# Pairing a minibinder with a flavodoxin-like fold

A site built from β-strands poses a double problem: its backbone needs hydrogen-bond partners, while its greasy side chains need cover that accommodates the charged residues nearby. Here that site belongs to a flavodoxin-like fold domain-containing protein from Pseudomonadota.

Target sequence: MKEVLKESDQLIDELIAADIVVIGTPLYNFGMPAALKAWIDQIVRPERTVEFDDSNPIDPYVPMLTDRERHAVVLTARGGVNMAPGEEMAHMNHLEPHLATALAFIGITRIHYIAIEGQGSGWRGIGQVGD

Starting minibinder: MEEDFDPKFKAIIILFFREEDDTEALDLLKDIIAEASKVGTLKERQEFFEKLKKKAEKSRIKVIN

The two are predicted to dock like this:
């Protein structure tokens, strides 16, 4: 039991010490890769990143990562286009809304998304010069 | 001799790309890491995010606030 939580504690300790979390992820099958979900499951922890306060019975969960301003930068690549909020294909993008909810739940509410869309034969726009 | 940059501003990087998905995203991440390691004040933090937004616009990358 103690060793099962050791990796989670290490990830949480790194996150608590950080001012910026940079997350690089593809959009797979309308959502996040399984490994990103596993990371979320490791960092959302009672009494470490979220606490319970039953004084608000509708929303009793209180984020704990609020001692300073933390930012997330989410770099995504996806094959689809027009998948940002308010765009024609936004309903197909379950990665960014899911990740935003999980991060806000623990107290990280300033999230900056960078997306490369329309990947049919390779990446465009990130690190690429010319074209 | 002390370390020339004492990181007042810590960044962690977590990648979920497969090997085939991307060298070009990794190049942008290297730039982001380099800039993040220089940031120590609230003003510098704000400037960092503004620079990041400008880089995204220049590269036809969407920044979603």
């Amino acid at each position: 039991m103690k060793e099962v939580l050791k990796e989670s504690d290490q990830l949480i300790d790194e996150l608590i010490a950080a001012d910026i979390v940079v997350i690089g992820t593809p959009l797979y099958n309308f959502g996040m890769p399984a490994a990103l979900k596993a990371w979320i499951d490791q960092i959302v922890r009672p009494e470490r990143t979220v606490e319970f306060d039953d004084s608000n019975p509708i929303d009793p969960y209180v984020p704990m990562l609020t001692d300073r301003e933390r930012h997330a930068v989410v770099l995504t690549a996806r094959g689809g286009v027009n998948m940002a909020p308010g765009e024609e294909m936004a309903h197909m993008n379950h990665l960014e809304p899911h990740l935003a909810t999980a991060l806000a739940f623990i107290g990280i509410t300033r999230i900056h998304y960078i997306a490369i869309e329309g990947q049919g034969s390779g990446w465009r726009g990130i690190g690429q010069v010319g074209d | 001799m002390e370390e020339d940059f004492d990181p007042k501003f810590k960044a962690i990087i977590i990648l979920f790309f497969r090997e085939e998905d991307d060298t070009e995203a990794l190049d942008l991440l290297k730039d982001i890491i380099a800039e993040a390691s220089k940031v120590g004040t609230l003003k510098e933090r704000q400037e960092f995010f503004e620079k990041l937004k400008k880089k995204a616009e220049k590269s036809r990358i969407k920044v979603i606030n």

The binder's first strand pairs with target residues Ile20 to Gly24, its second pairs with target Tyr113 and Ala115, and its two helices cover hydrophobic side chains. Every structure, gain, loss and neutral result here is computed, not measured. Each candidate mutates the reference, the best binder so far, and is compared with it.

## 1. Position 9

The first mutation is phenylalanine 9 to valine, in the loop before the first strand, where the ring rests against target Asp19 and Ile20. The candidate scores above the start and becomes the reference. Val9 touches only Asp19, but binder Ala11 now reaches Ile20 and binder Ile32 reaches target Ile114. The smaller residue may let its neighbors settle closer.

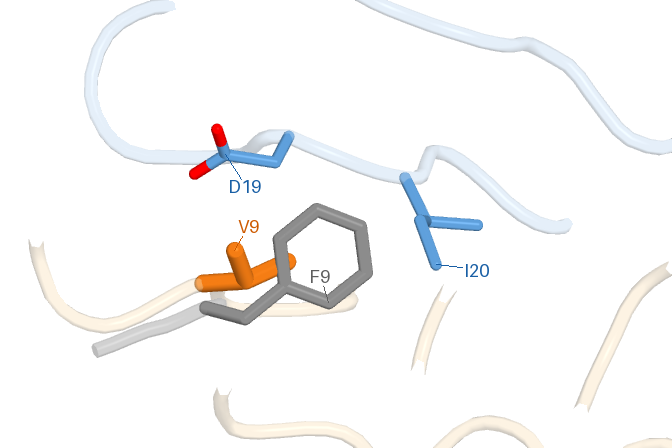
Phenylalanine 9 to valine beside target Asp19 and Ile20, with the old side chain gray, the new one orange and target residues blue. Throughout, dashed lines are the polar contacts of just the one model drawn; the text follows the consensus of the predictions, so the two can differ.

## 2. Positions 12 and 52

Isoleucine 12 to phenylalanine accompanies leucine 52 to tyrosine. Ile12, on the first strand, contacts target Glu14, Leu15, Ala18 and Val21; Leu52, on the second helix, covers target Val73 and Ile114. The result is a predicted loss. Phe12 keeps its backbone pairing but packs only on target Glu14 and Trp39, while Tyr52 just grazes Ile114. Either ring may fit poorly.

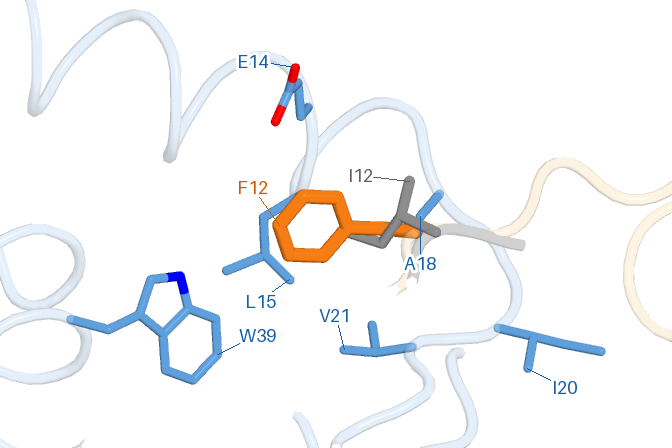
Isoleucine 12 to phenylalanine among target Glu14, Leu15, Ala18, Val21 and Trp39.

## 3. Position 48

Phenylalanine 48 to tryptophan enlarges a second-helix residue lying against target Val73. This is predicted to destabilize the complex. Trp48 adds target Ile20 and Val22, although binder Ile32 leaves target Ile114. The contacts alone do not explain the loss.

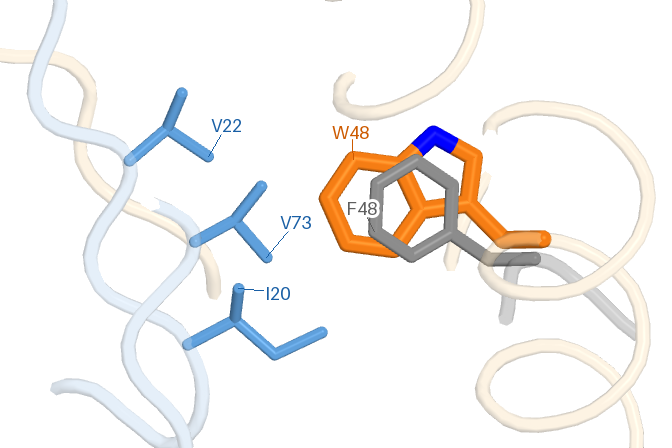
Phenylalanine 48 to tryptophan near target Ile20, Val22 and Val73.

## 4. Positions 18 and 32

This candidate combines arginine 18 to tryptophan with isoleucine 32 to phenylalanine. Arg18, in a loop, leans on target Tyr28; Ile32, on the first helix, touches target Leu75 and Ile114. It scores far below the reference, with no reliable binding arrangement. Added bulk at either site could be responsible.

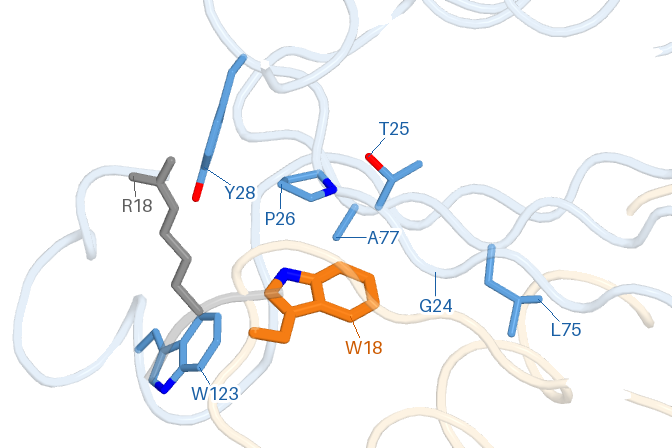
Arginine 18 to tryptophan near target Pro26, Tyr28 and Ala77.

## 5. Position 17

Phenylalanine 17 to glycine removes a loop ring covering target Gly24, Thr25 and Pro26. A predicted loss follows. Gly17 makes no lasting contact, the binder shifts, and its Lys10 loses hydrogen bonding to target Asp19. The ring probably helps hold the adjoining strand in place.

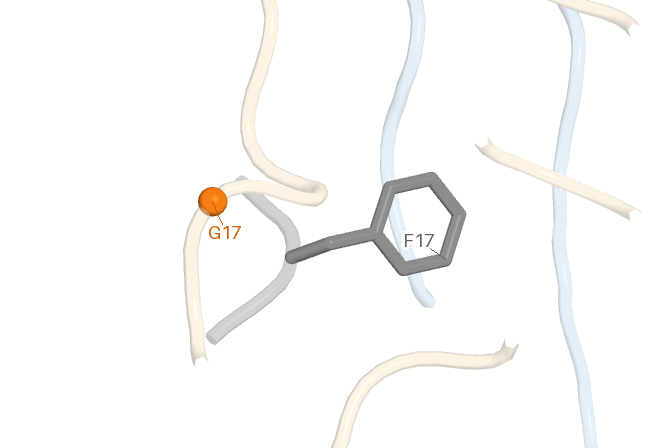
Phenylalanine 17 to glycine, with the old binder laid onto the new pose and no target residue near enough to draw.

## 6. Positions 18 and 22

Arginine 18 to asparagine and aspartate 22 to phenylalanine alter loop residues touching target Tyr28 and Val129, respectively. The pair scores below the reference. Phe22 reaches target Pro26, Tyr28, Ala77 and Gln119, but Asn18 only brushes Tyr28. The new packing may not repay the loss of arginine's reach.

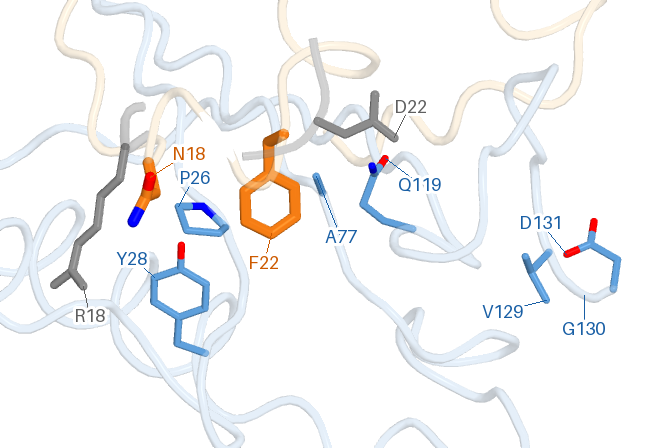
Aspartate 22 to phenylalanine and arginine 18 to asparagine around target Pro26, Tyr28, Ala77 and Gln119.

## 7. Positions 32 and 49

Isoleucine 32 to valine comes with phenylalanine 49 to tryptophan. Ile32 covers target Leu75 and Ile114, while Phe49, on the second helix, meets target His71, Val73 and His112. The mutations are predicted to destabilize the complex, and the binder's placement becomes uncertain. Either a cavity or crowding is plausible.

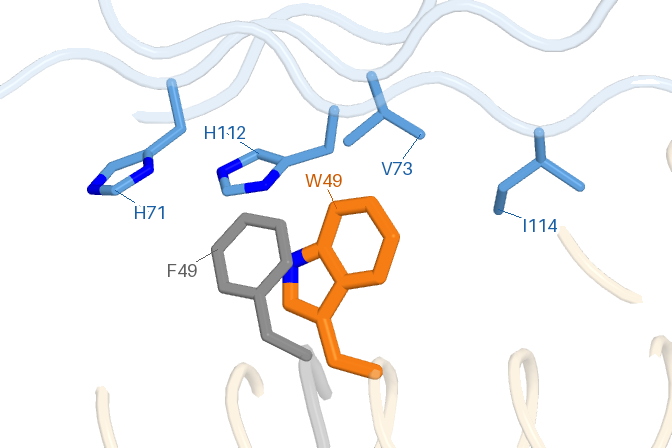
Phenylalanine 49 to tryptophan beside target His71, Val73 and His112.

## 8. Positions 16 and 45

Next come phenylalanine 16 to asparagine and arginine 45 to methionine. The loop residue Phe16 nestles among target Ile23, Thr25, Ala35, Leu36 and Trp39. Arg45, on the second helix, contacts target Ile20 and His71 and forms a salt bridge with Glu69.

The outcome is a predicted loss. Asn16 retains its backbone bond to target Gly24 but packs only against Pro33 and Ala35, and Met45 loses Glu69. Both the vacated hydrophobic pocket and the missing charge pair may contribute.

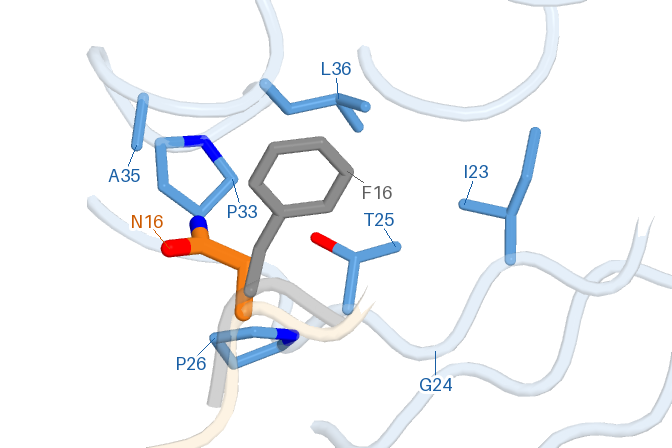
Phenylalanine 16 to asparagine among target Ile23, Thr25, Pro33, Ala35 and Leu36.

## 9. Position 49

Phenylalanine 49 to leucine replaces the ring against target His71, Val73 and His112. The candidate scores about level with the reference, which stays. Leu49 keeps the histidines and gives up Val73, suggesting that aromaticity is dispensable here.

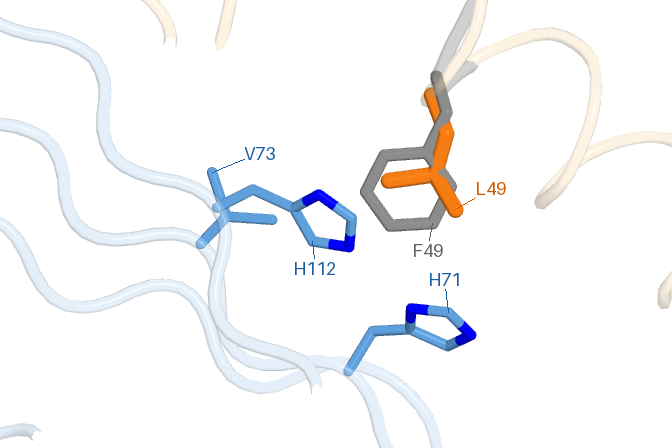
Phenylalanine 49 to leucine beside target His71, Val73 and His112.

## 10. Positions 22 and 52

Aspartate 22 to glutamine is paired with leucine 52 to glycine; the originals touch target Val129 and target Val73 and Ile114, respectively. This brings a large predicted loss and no dependable placement. Glycine removes hydrophobic cover and tends to weaken helices, making it a likely but unproven culprit.

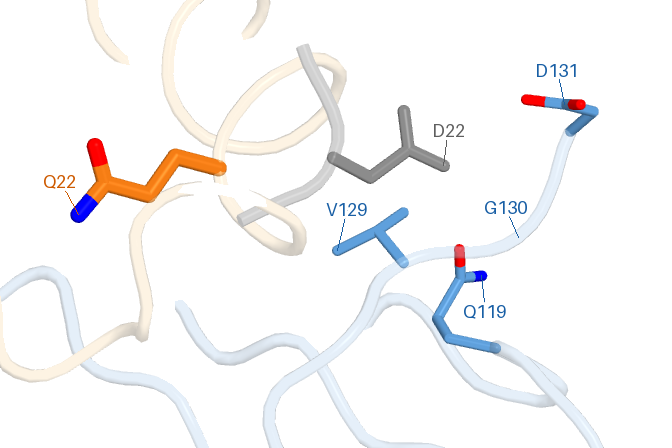
Aspartate 22 to glutamine, laid onto the earlier pose near target Gln119 and Val129.

## 11. Position 62

Lysine 62 to arginine changes a second-strand residue that forms salt bridges with target Glu87 and Glu117. The predicted effect is neutral, and lysine stays. Arg62 keeps Glu87 and the backbone bond to target Ala115 but loses Glu117. Either positive side chain seems acceptable.

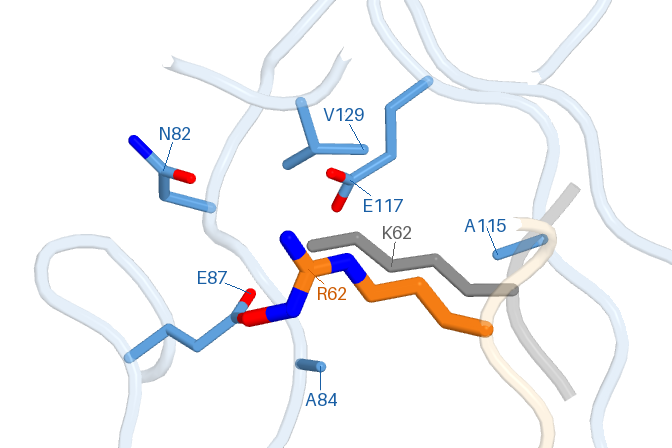
Lysine 62 to arginine near target Glu87, Ala115 and Glu117.

## 12. Position 49

Phenylalanine 49 to glutamine puts an amide where the ring meets target His71, Val73 and His112. The candidate scores far below the reference and has no convincing bound arrangement. Since leucine is tolerated, this position probably needs hydrophobic character.

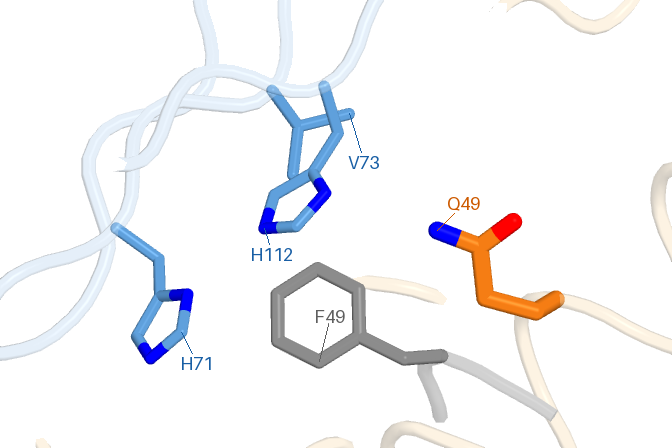
Phenylalanine 49 to glutamine beside target His71, Val73 and His112.

## 13. Positions 29 and 63

Leucine 29 to isoleucine joins valine 63 to tyrosine. Leu29, on the first helix, covers target Leu75 and Ile116; Val63, on the second strand, scarcely reaches target Tyr113 and Ile114.

The pair delivers a large predicted gain and becomes the reference. Ile29 keeps the same partners, while Tyr63 lies against target His112 and Ile114 and hydrogen-bonds to His112. Tyrosine's reach is an appealing explanation, though neither mutation is tested alone.

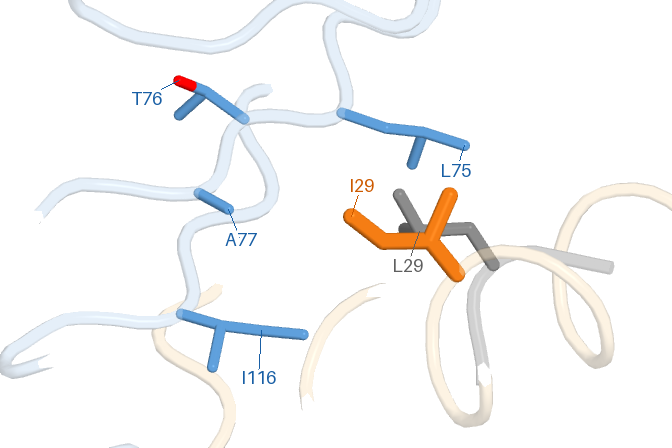
Leucine 29 to isoleucine near target Leu75 and Ile116.

## 14. Positions 60 and 62

Arginine 60 to valine and lysine 62 to isoleucine remove positive charges. Arg60, in a loop, skims target Ala115, while Lys62 pairs with target Glu87 and Glu117. Together they are predicted to destabilize the complex greatly. The binder shifts, Val60 has no stable partner, and Ile62 only grazes target Gln119. Losing the salt bridges and the backbone bond to Ala115 may unseat the strand.

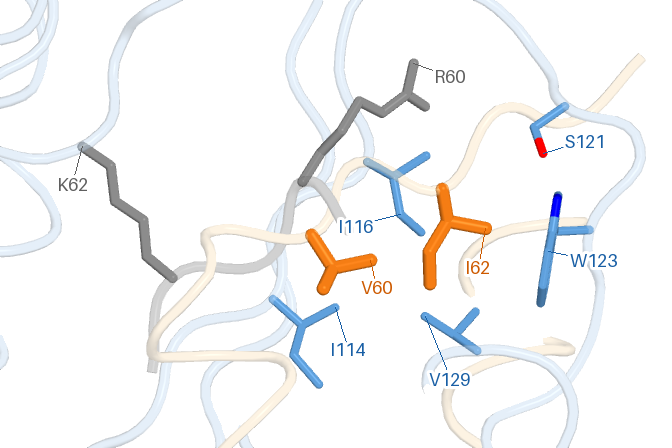
Lysine 62 to isoleucine and arginine 60 to valine, with the old binder laid onto the new pose near target Ile114, Ile116 and Trp123.

## 15. Positions 18 and 63

Arginine 18 to tyrosine accompanies tyrosine 63 to phenylalanine. Arg18 rests on target Tyr28, and Tyr63 engages target His112 and Ile114. The predicted loss is large. Tyr18 still touches Tyr28, but Phe63 makes no steady contact, and binder Lys62 loses its salt bridge to target Glu117. The missing hydroxyl may matter, although position 18 could share responsibility.

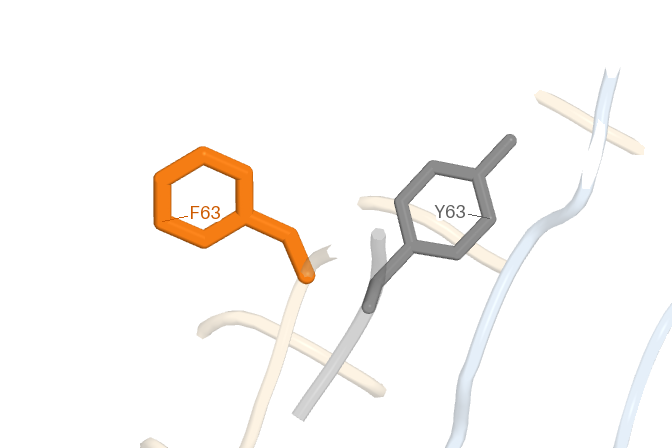
Tyrosine 63 to phenylalanine, with the old binder laid onto the new pose and no target residue within drawing range.

## 16. Positions 28 and 64

Leucine 28 to valine is combined with isoleucine 64 to tyrosine. Leu28, on the first helix, touches target Ile116; Ile64, on the second strand, offers only backbone pairing with target Tyr113.

This candidate scores above the reference and replaces it. Val28 retains Ile116. Tyr64 keeps the pairing, packs against target Ala84, Pro85, Glu96 and Tyr113, and hydrogen-bonds to Arg78 and Glu96. A ring with a polar tip plausibly suits this mixed surface, though Val28 may also contribute.

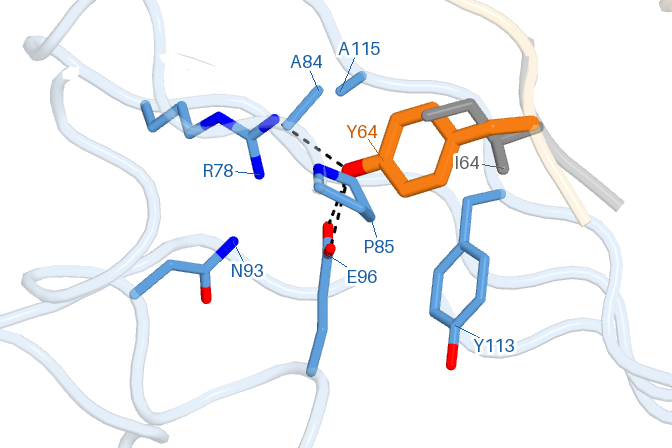
Isoleucine 64 to tyrosine among target Arg78, Ala84, Pro85, Glu96 and Tyr113.

## 17. Positions 32 and 45

Isoleucine 32 to valine returns, now with arginine 45 to glutamate. Ile32 touches target Leu75; Arg45 contacts target Ile20, His71 and Glu69. The result is a predicted loss. Val32 keeps Leu75, and Glu45 hydrogen-bonds to His71, but the Glu69 salt bridge disappears. Charge repulsion is one possible cause.

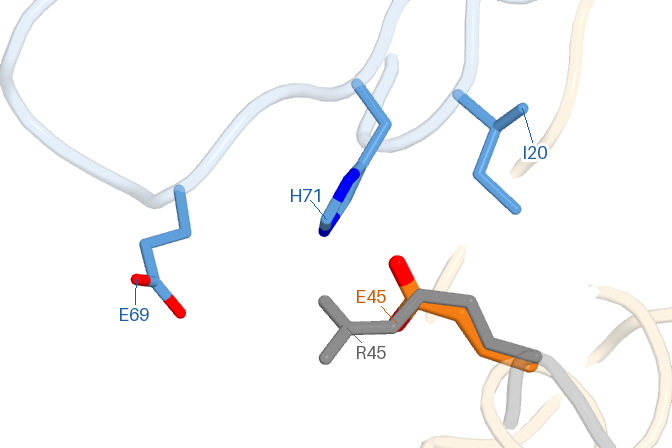
Arginine 45 to glutamate near target Ile20, Glu69 and His71.

## 18. Position 18

Arginine 18 to leucine changes only the residue leaning on target Tyr28. It scores below the reference. Leu18 finds no consistent partner, and binder Asp21 loses its hydrogen bond to Tyr28. Arginine's long, charged side chain may help organize this loop.

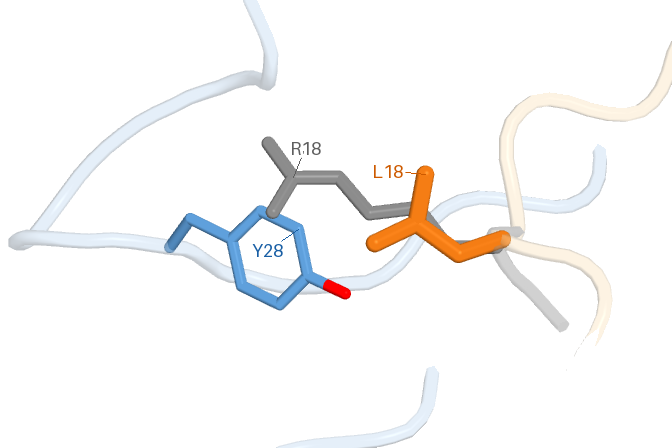
Arginine 18 to leucine beside target Tyr28.

## 19. Positions 8 and 33

Lysine 8 to histidine, in a loop, accompanies isoleucine 33 to methionine, on the first helix. The originals lightly touch target Asp19 and Leu75, respectively. The pair is predicted to destabilize the complex. His8 remains marginal while Met33 packs against target Val22 and Leu75, so the contacts offer no clear explanation.

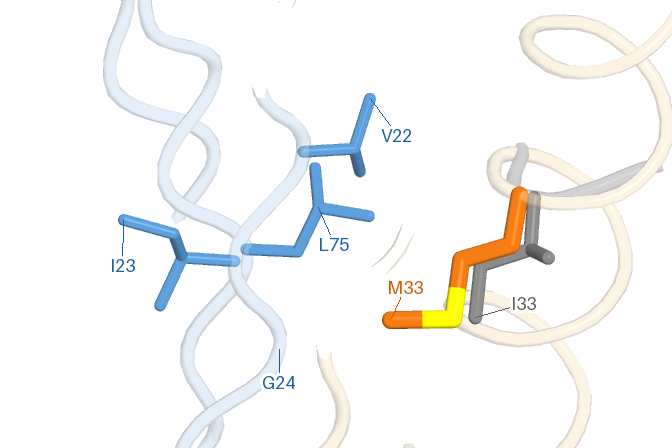
Isoleucine 33 to methionine near target Val22 and Leu75.

## What this target wants

Candidate 16 is the best overall, carrying Val9, Val28, Ile29, Tyr63 and Tyr64. It scores far above the start, and its interface is predicted with confidence.

Final sequence: MEEDFDPKVKAIIILFFREEDDTEALDVIKDIIAEASKVGTLKERQEFFEKLKKKAEKSRIKYYN

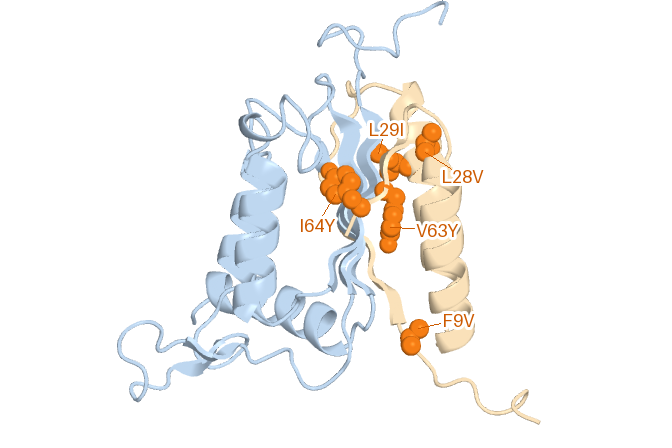
The final complex, with the target pale blue, the binder pale orange and side chains that differ from the start as orange spheres.

The predictions favor a binder that pairs its backbone with both target strands and covers the hydrophobic surface without excess bulk. Binder Ile12, Phe16 and Phe17 carry the packing along the first strand and its loop, with a small residue preferred to phenylalanine at 9. Aliphatic residues at 28, 29, 32 and 52 cover target Leu75, Ile114 and Ile116, and position 49 accepts phenylalanine or leucine.

Around this core, the favored designs keep arginine at 18 against target Tyr28, arginine at 45 beside target Glu69, and a positive charge at 62 facing target Glu87 and Glu117. Tyrosines at 63 and 64 combine packing with hydrogen bonds. Support for several of these choices comes only from paired mutations.

The clearest things to avoid, according to the predictions, are glycine at 17, leucine at 18, tryptophan at 48 and glutamine at 49. Additional contact alone does not ensure a predicted gain.